# Designing a nanobody against peptidyl-tRNA hydrolase

The target is peptidyl-tRNA hydrolase from a bilaterian animal.

Target sequence: MSTNTIVQYILLRTDLLKEMGWSIGSVVAQACHASTAVLHLYKDDETTMKYLDDMDNMHKVVLEVPNEDSLKKVAEKLKENFISHKLWIEQPENIPTCIALKPYPKDEVKKFVGKYKLLKLQMNGD

Starting nanobody, numbered sequentially along the chain: QVQLVESGGGLVQAGGSLRLSCAASRRGFKILGMAWFRQAPGKEREFVAKIDLQIGETTYGDSVKGRFTISRDNAEYLVYLQMDSLKPEDTAVYYCAAQARRIGVPGSRSKVYWGQGTQVTVSS

Modelled complex:
């Protein structure tokens, strides 16, 4: 069965842009921070190495989470179920902004992330 | 298959300490993380502590934070739970769990394996 693509799931708070007034660049940077950190932490993991060996075909899926409380609940569930991830805490505000999972075969983690919608951002007000 | 052997349970008075051990057999497997859960009669299984063996990070349940410490032996897949300042509410069967993946099987997935549990009873 060769169809189980290795994917990196990223969960990003939408209220940073919608309610807290962060610039789009600052919001995007959160995903970059979390992704870089988790890939470094788990650099010796077999699926991370396989994901990075096929560099031109890396798959990332960015999902939205509405607020801090929702993000923390996901982080807690991932910890309890042995799902490797990084919860990014942005400084100086000291707030959690983003979770990046280690790269995983898609179906291995789908039950933890499958209920979340893909991130949708509109740049021109509507 | 991964075999987990817990030891160190027993009866202790409130305020006392116990140290649980969990040894994981690892022939043919890579152990990625180990954890302790507990279950009191009539209650659901509760997360206690975890150590990520790949990066060394530890995580604790809120009810045990500051009182329990999870650690590992560098030589083998041997994990300890040091339980201090024990309370009657800590009475439960404590289960060791390990996340492991089979070595040498392409595309193998990790699974979570469970021990049989060890009883901890804290008398008031």
């Amino acid at each position: 069965m060769s169809t189980n693509t290795i994917v990196q799931y990223i969960l990003l708070r939408t209220d940073l842009l919608k309610e807290m007034g962060w610039s789009i660049g600052s919001v995007v940077a959160q995903a970059c921070h979390a992704s870089t950190a988790v890939l470094h932490l788990y650099k010796d993991d077999e699926t991370t190495m396989k994901y990075l060996d096929d560099m031109d075909n890396m798959h990332k899926v960015v999902l939205e989470v509405p607020n801090e409380d929702s993000l923390k609940k996901v982080a807690e569930k991932l910890k309890e179920n042995f799902i490797s991830h990084k919860l990014w805490i942005e400084q100086p505000e000291n707030i959690p902004t983003c979770i990046a999972l280690k790269p995983y075969p898609k179906d291995e983690v789908k039950k933890f992330v499958g209920k979340y919608k893909l991130l949708k951002l509109q740049m021109n007000g509507d | 298959q991964v075999q987990l052997v817990e030891s160190g349970g027993g009866l202790v008075q409130a305020g006392g300490s116990l140290r649980l051990s969990c040894a994981a057999s690892r022939r043919g497997f890579k152990i990625l993380g180990m954890a302790w859960f507990r279950q009191a009669p009539g209650k659901e299984r509760e997360f206690v502590a975890k150590i990520d063996l790949q990066i060394g990070e530890t995580t604790y349940g809120d009810s045990v934070k500051g009182r329990f410490t999870i650690s590992r032996d560098n030589a083998e897949y041997l994990v300890y739970l040091q339980m201090d300042s024990l309370k009657p509410e800590d009475t439960a069967v404590y289960y060791c769990a390990a996340q492991a993946r089979r070595i040498g099987v392409p595309g193998s997935r990790s699974k979570v394996y469970w021990g049989q549990g060890t009883q901890v009873t804290v008398s008031s």

All structures and binding effects described here are inferred by computation, not observed in experiments.

## Variant 1

The binder takes arginine in place of Lys50, lysine in place of Asp52, aspartate in place of Arg101 and phenylalanine in place of Arg109. It comes out far behind the baseline, here the starting design, in the prediction.

In the baseline's CDR2, Lys50 hydrogen-bonds to the backbone of target Lys79, and Asp52 to target Tyr42. In CDR3, Arg101 and Arg109 form salt bridges with target Glu46 and Asp107. The variant cannot be placed reliably, and no single replacement can be blamed.

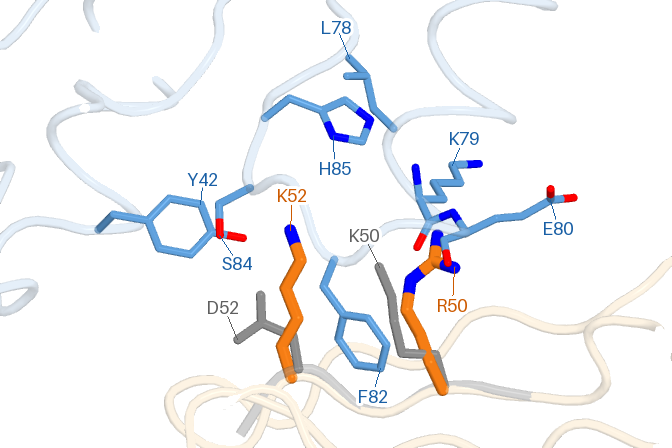
Arg50 and Lys52 laid onto the earlier pose near target Tyr42, Lys79 and Phe82, with old side chains gray, new ones orange and target residues blue. Here and below, any dashes link polar atoms that lie close in one sampled model; the discussion ignores those that don't recur across predictions.

## Variant 2

Asparagine in place of Ala35, in the binder's CDR1, comes out far behind in the prediction. Alanine rests against target Phe82, whereas asparagine yields no trustworthy complex. A larger, polar group probably fits poorly beside that ring.

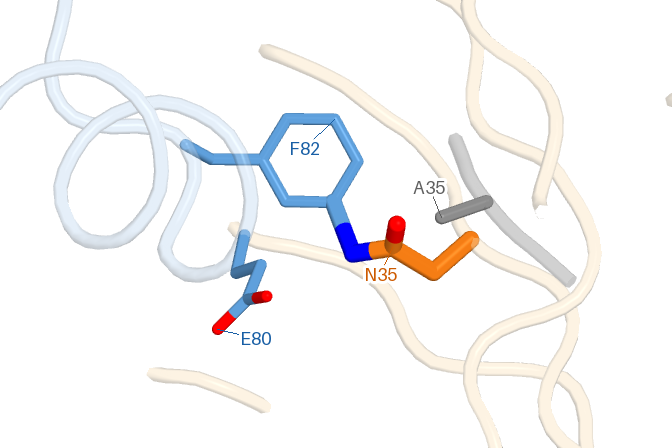
Asparagine in place of Ala35, with target Glu80 and Phe82.

## Variant 3

With aspartate in place of Lys50 and lysine in place of Arg109, the binder is predicted to fall far behind, and its position is uncertain. Lysine could in principle still pair with target Asp107. Aspartate puts a charge on a short side chain near target Phe82, which may be costly, but the replacements are not tested separately.

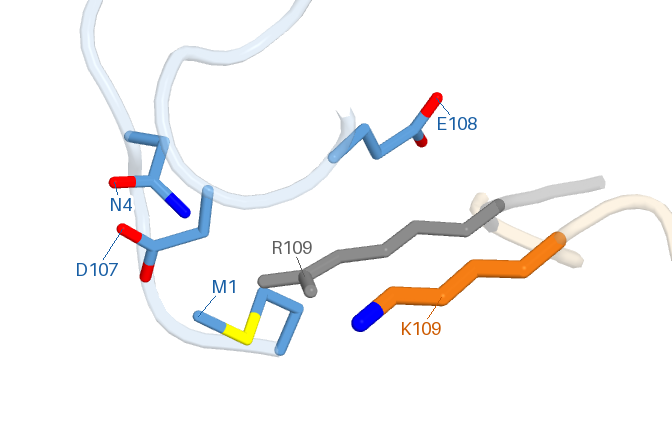
Lysine in place of Arg109, with target Asn4, Asp107 and Glu108.

## Variant 4

Tyrosine in place of Gln99, in CDR3, leaves the binder far behind in the prediction. Glutamine touches target Phe82 and hydrogen-bonds to its backbone. No dependable arrangement emerges with tyrosine, whose ring may be too bulky here.

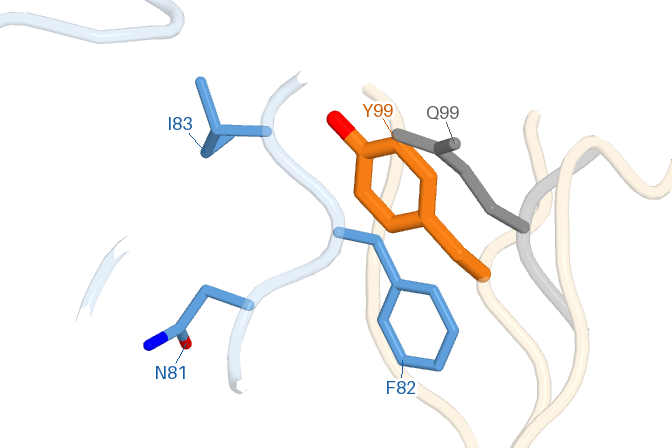
Tyrosine in place of Gln99, with target Asn81, Phe82 and Ile83.

## Variant 5

Isoleucine in place of the binder's Lys50 comes out ahead in the prediction and enters the baseline.

Lysine lay against target Lys79 and Phe82. Isoleucine keeps the Phe82 contact but gives up the hydrogen bond to the Lys79 backbone. Offering the ring an uncharged, hydrophobic neighbor plausibly outweighs that bond, a reading consistent with the arginine and aspartate variants.

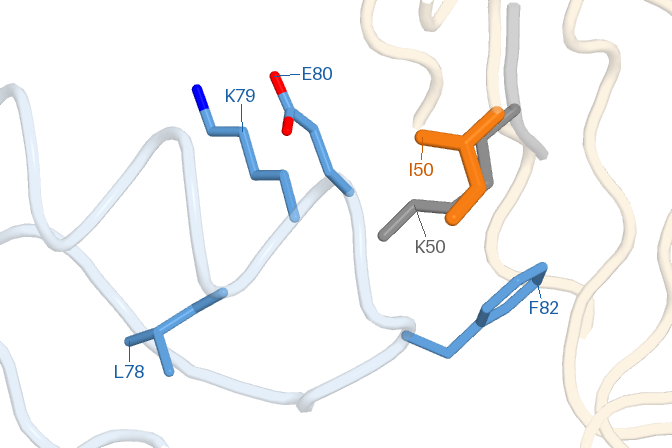
Isoleucine in place of Lys50, with target Lys79, Glu80 and Phe82.

## Variant 6

Proline in place of Ala35 and valine in place of Ile55 put the binder far behind in the prediction, with no reliable binding mode. Proline may distort the backbone beside target Phe82. Valine may be too short to cover target Leu41 and Tyr42 as Ile55 does from CDR2. Either could be responsible.

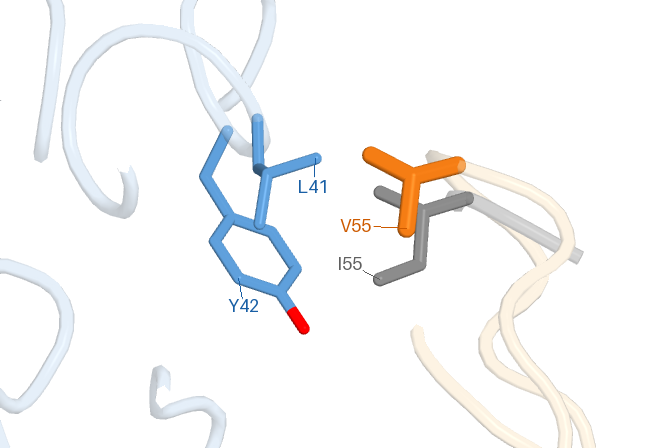
Valine in place of Ile55, with target Leu41 and Tyr42.

## Variant 7

This binder has glutamate in place of Asp52, aspartate in place of Gln54, alanine in place of Ile55 and lysine in place of Arg101. The prediction puts it far behind.

The original CDR2 residues surround target Tyr42, and Gln54 also hydrogen-bonds to target Asp45. None of their replacements holds a lasting contact, and the binder shifts. Position 101 moves from near target Lys102 to bond with target Asp45 and the Asp44 backbone. Binder Phe37, Gly107 and Arg109 newly engage target Phe82, Asp44 and Glu46, respectively, which apparently cannot make up for losing the Tyr42 patch.

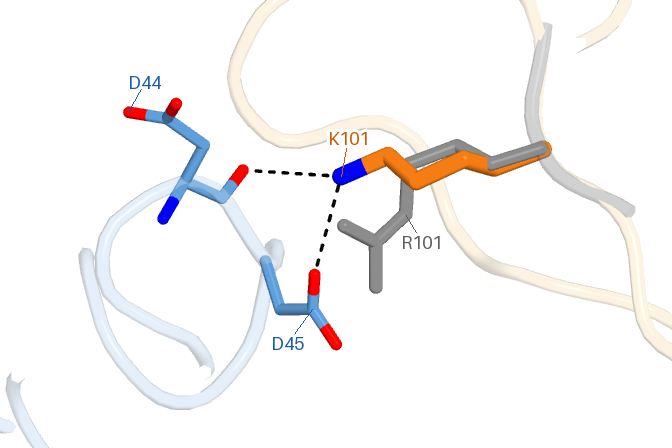
Lysine in place of Arg101, with the old binder laid onto the new pose beside target Asp44 and Asp45.

## Variant 8

Tyrosine in place of Ala97 and glutamine in place of Arg101, both in the binder's CDR3, come out far behind in the prediction. The complex is left undefined. Glutamine removes a positive charge near target Lys102, so the likelier problem is tyrosine crowding target Phe82, which Ala97 touches, though neither is tested alone.

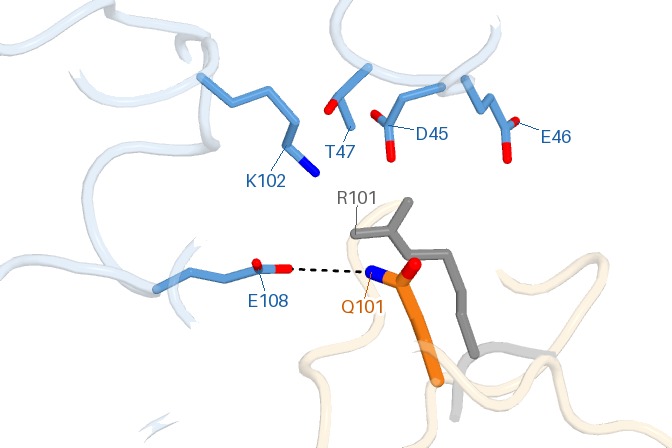
Glutamine in place of Arg101, with target Asp45, Glu46 and Lys102.

## Variant 9

With asparagine in place of Gln99 and glutamate in place of Pro106, the binder moves ahead in the prediction. Both CDR3 replacements join the baseline.

Asparagine still touches target Phe82 but loses the backbone hydrogen bond, while neither residue at 106 holds a consistent contact. The contacts do not explain the gain.

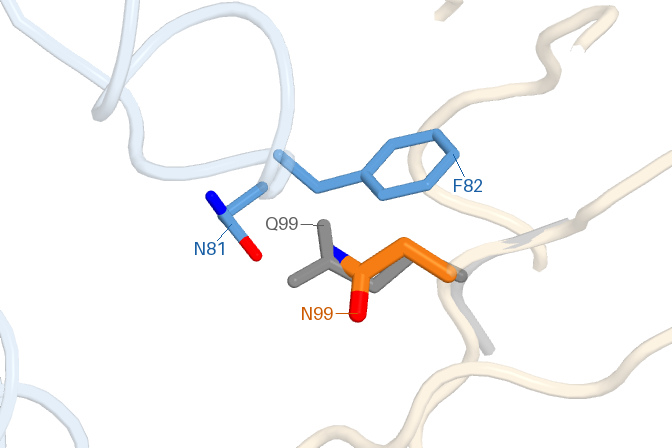
Asparagine in place of Gln99, with target Asn81 and Phe82.

## Variant 10

The binder receives glutamine in place of Asp52 and lysine in place of Arg101, and comes out behind in the prediction.

Asp52 hydrogen-bonds to target Tyr42, whereas glutamine only brushes that residue and target Phe82, Ile83 and Ser84. Lys101 forms a salt bridge with target Glu46, which arginine only grazes in this baseline. The lost Tyr42 bond seems to matter more than the new ion pair.

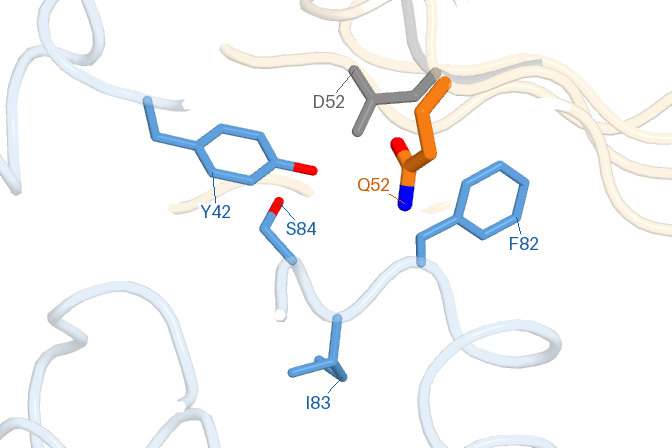
Glutamine in place of Asp52, with target Tyr42, Phe82, Ile83 and Ser84.

## Variant 11

Phenylalanine in place of Arg109 and isoleucine in place of Val112, both in CDR3, bring the binder out ahead in the prediction. This becomes the baseline.

Phe109 gives up the salt bridge to target Asp107 but lies across target Pro105, Asp107 and Glu108. Ile112 keeps valine's contact with target Phe82 and also reaches target Asn81. Broader packing may explain the gain, although the credit cannot be divided. Phe109 also appeared in variant 1, so a combination's result is no verdict on each part.

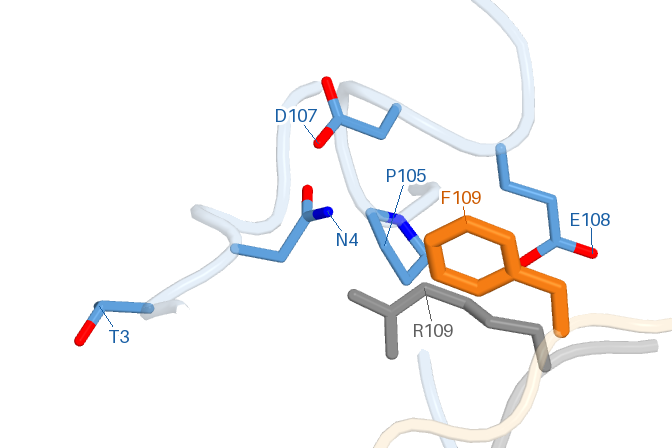
Phenylalanine in place of Arg109, with target Pro105, Asp107 and Glu108.

## Variant 12

Glutamate in place of Gly33, in the binder's CDR1, is predicted to come out far behind. Glycine just grazes target Phe82, and glutamate leaves the binder without a convincing placement. There may be little room for a side chain.

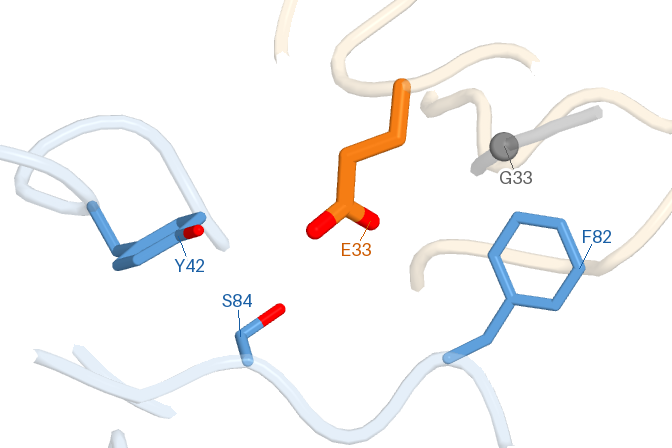
Glutamate in place of Gly33, with target Tyr42, Phe82 and Ser84.

## Variant 13

Arginine in place of the binder's Gly33 comes out far behind in the prediction, again without a credible complex. Since opposite charges fare alike, the trouble beside target Phe82 is probably bulk, or burying a charge of either sign.

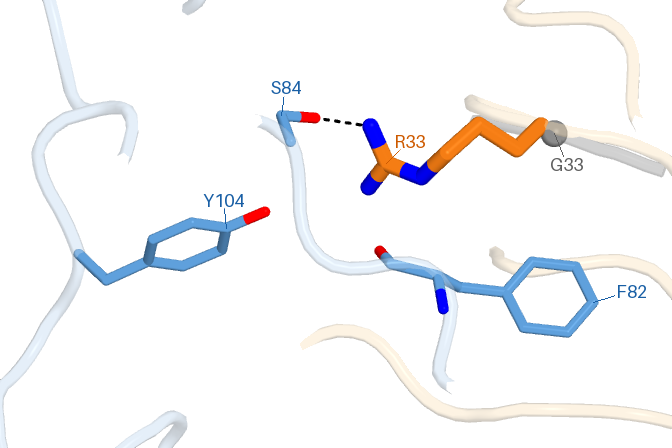
Arginine in place of Gly33, with target Phe82, Ser84 and Tyr104.

## Variant 14

The binder takes aspartate in place of Gly56 in CDR2 and, in CDR3, lysine in place of Arg101, leucine in place of Gly107 and alanine in place of Ser108. It comes out ahead in the prediction, and all four pass into the baseline.

Gly107 had no regular partner, but leucine settles against target Asn4, Ile6 and Pro105. This largely hydrophobic contact is the most plausible, though unisolated, source of the gain. Lys101 lightly touches target Thr47, whereas arginine sat near the like charge of target Lys102. Ala108 now skims target Glu108, and position 56 remains unengaged.

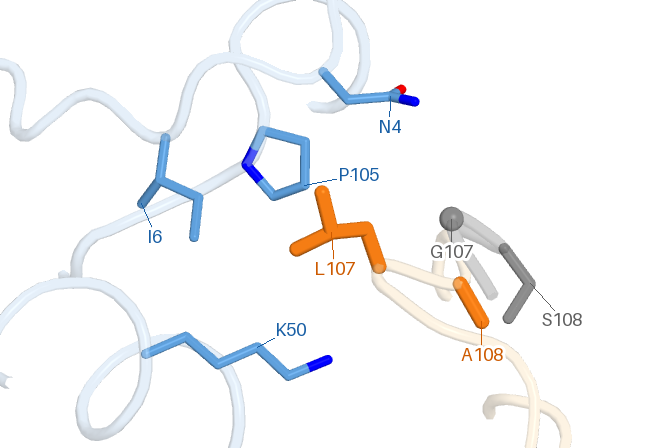
Leucine in place of Gly107 and alanine in place of Ser108, with target Asn4, Ile6, Lys50 and Pro105.

## Variant 15

Tyrosine in place of Phe29, in the binder's CDR1, comes out about level in the prediction and is not kept. Neither ring stays in contact with the target, so the added hydroxyl presumably has little to act on.

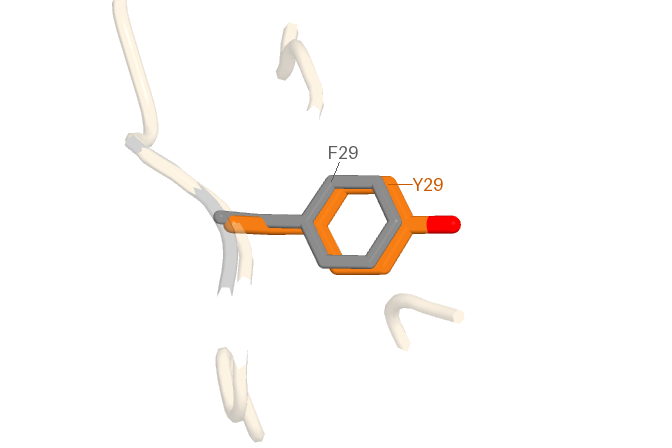
Tyrosine in place of Phe29, with no target residue close enough to draw.

## Variant 16

Lysine in place of Ser110 and lysine in place of Ile112 send the binder far behind in the prediction, and the baseline stands.

In CDR3, Lys110 trades serine's hydrogen bonds to target Glu108 for a salt bridge, but approaches positively charged target Lys102. Lys112 still touches target Phe82 and hydrogen-bonds to target Asn81 and the Glu80 backbone. Elsewhere, binder Lys101 gains target Glu46 and Leu107 gains target Thr47, while Ile50 loses target Lys79 and Phe109 loses target Pro105 and Asp107. Lost packing and repulsion probably outweigh the added polar bonds.

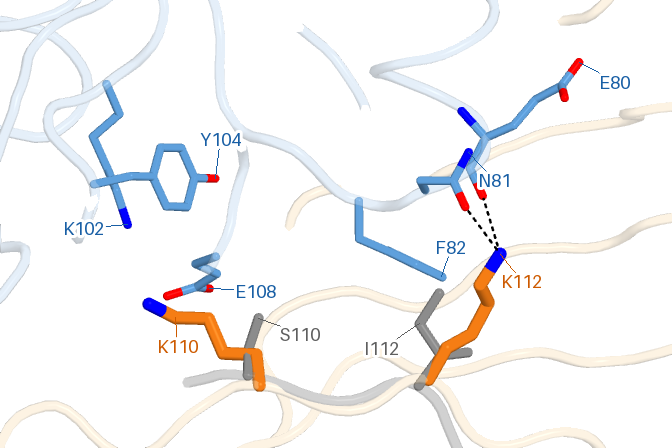
Lysines in place of Ser110 and Ile112, with target Glu80, Asn81, Phe82, Lys102 and Glu108.

## The final design and what the predictions favor

The best design is variant 14, which also inherits the replacements from variants 5, 9 and 11. It comes out far ahead of the start in the prediction, with a confidently modelled interface.

Final sequence: QVQLVESGGGLVQAGGSLRLSCAASRRGFKILGMAWFRQAPGKEREFVAIIDLQIDETTYGDSVKGRFTISRDNAEYLVYLQMDSLKPEDTAVYYCAANAKRIGVELAFSKIYWGQGTQVTVSS

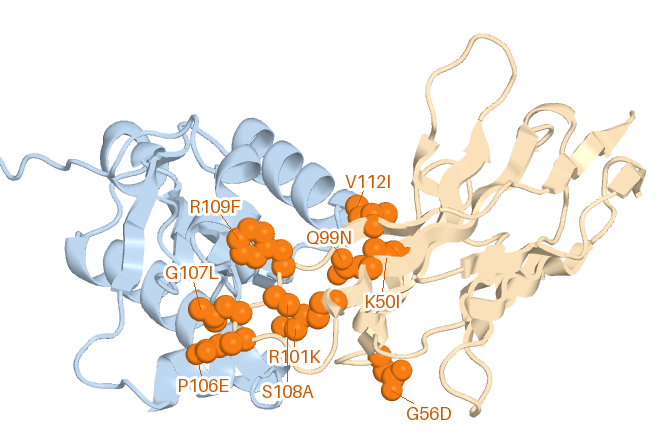
The final complex, with the target pale blue, the binder pale orange and side chains that differ from the start as orange spheres.

The predictions favor a snug, uncharged pocket around target Phe82. The binder builds it from small residues at Gly33, Ala35 and Ala97, a compact amide at Asn99, and hydrophobic Ile50 and Ile112. Alongside, its framework residues Phe37 and Phe47 meet target Glu80, and its Glu57 and Thr59 meet target Lys79.

At target Leu41, Tyr42 and Asp45, they favor keeping the binder's hydrogen-bonding Asp52 and Gln54 and its hydrophobic Ile55. Around target Pro105, they favor large nonpolar side chains at binder positions 107 and 109, with Ser110 hydrogen-bonding to target Glu108. These preferences rest on combined replacements and are less certain.

The modelled results argue against bulk or charge around target Phe82, loosening the hold on target Tyr42, and trading close packing for extra salt bridges.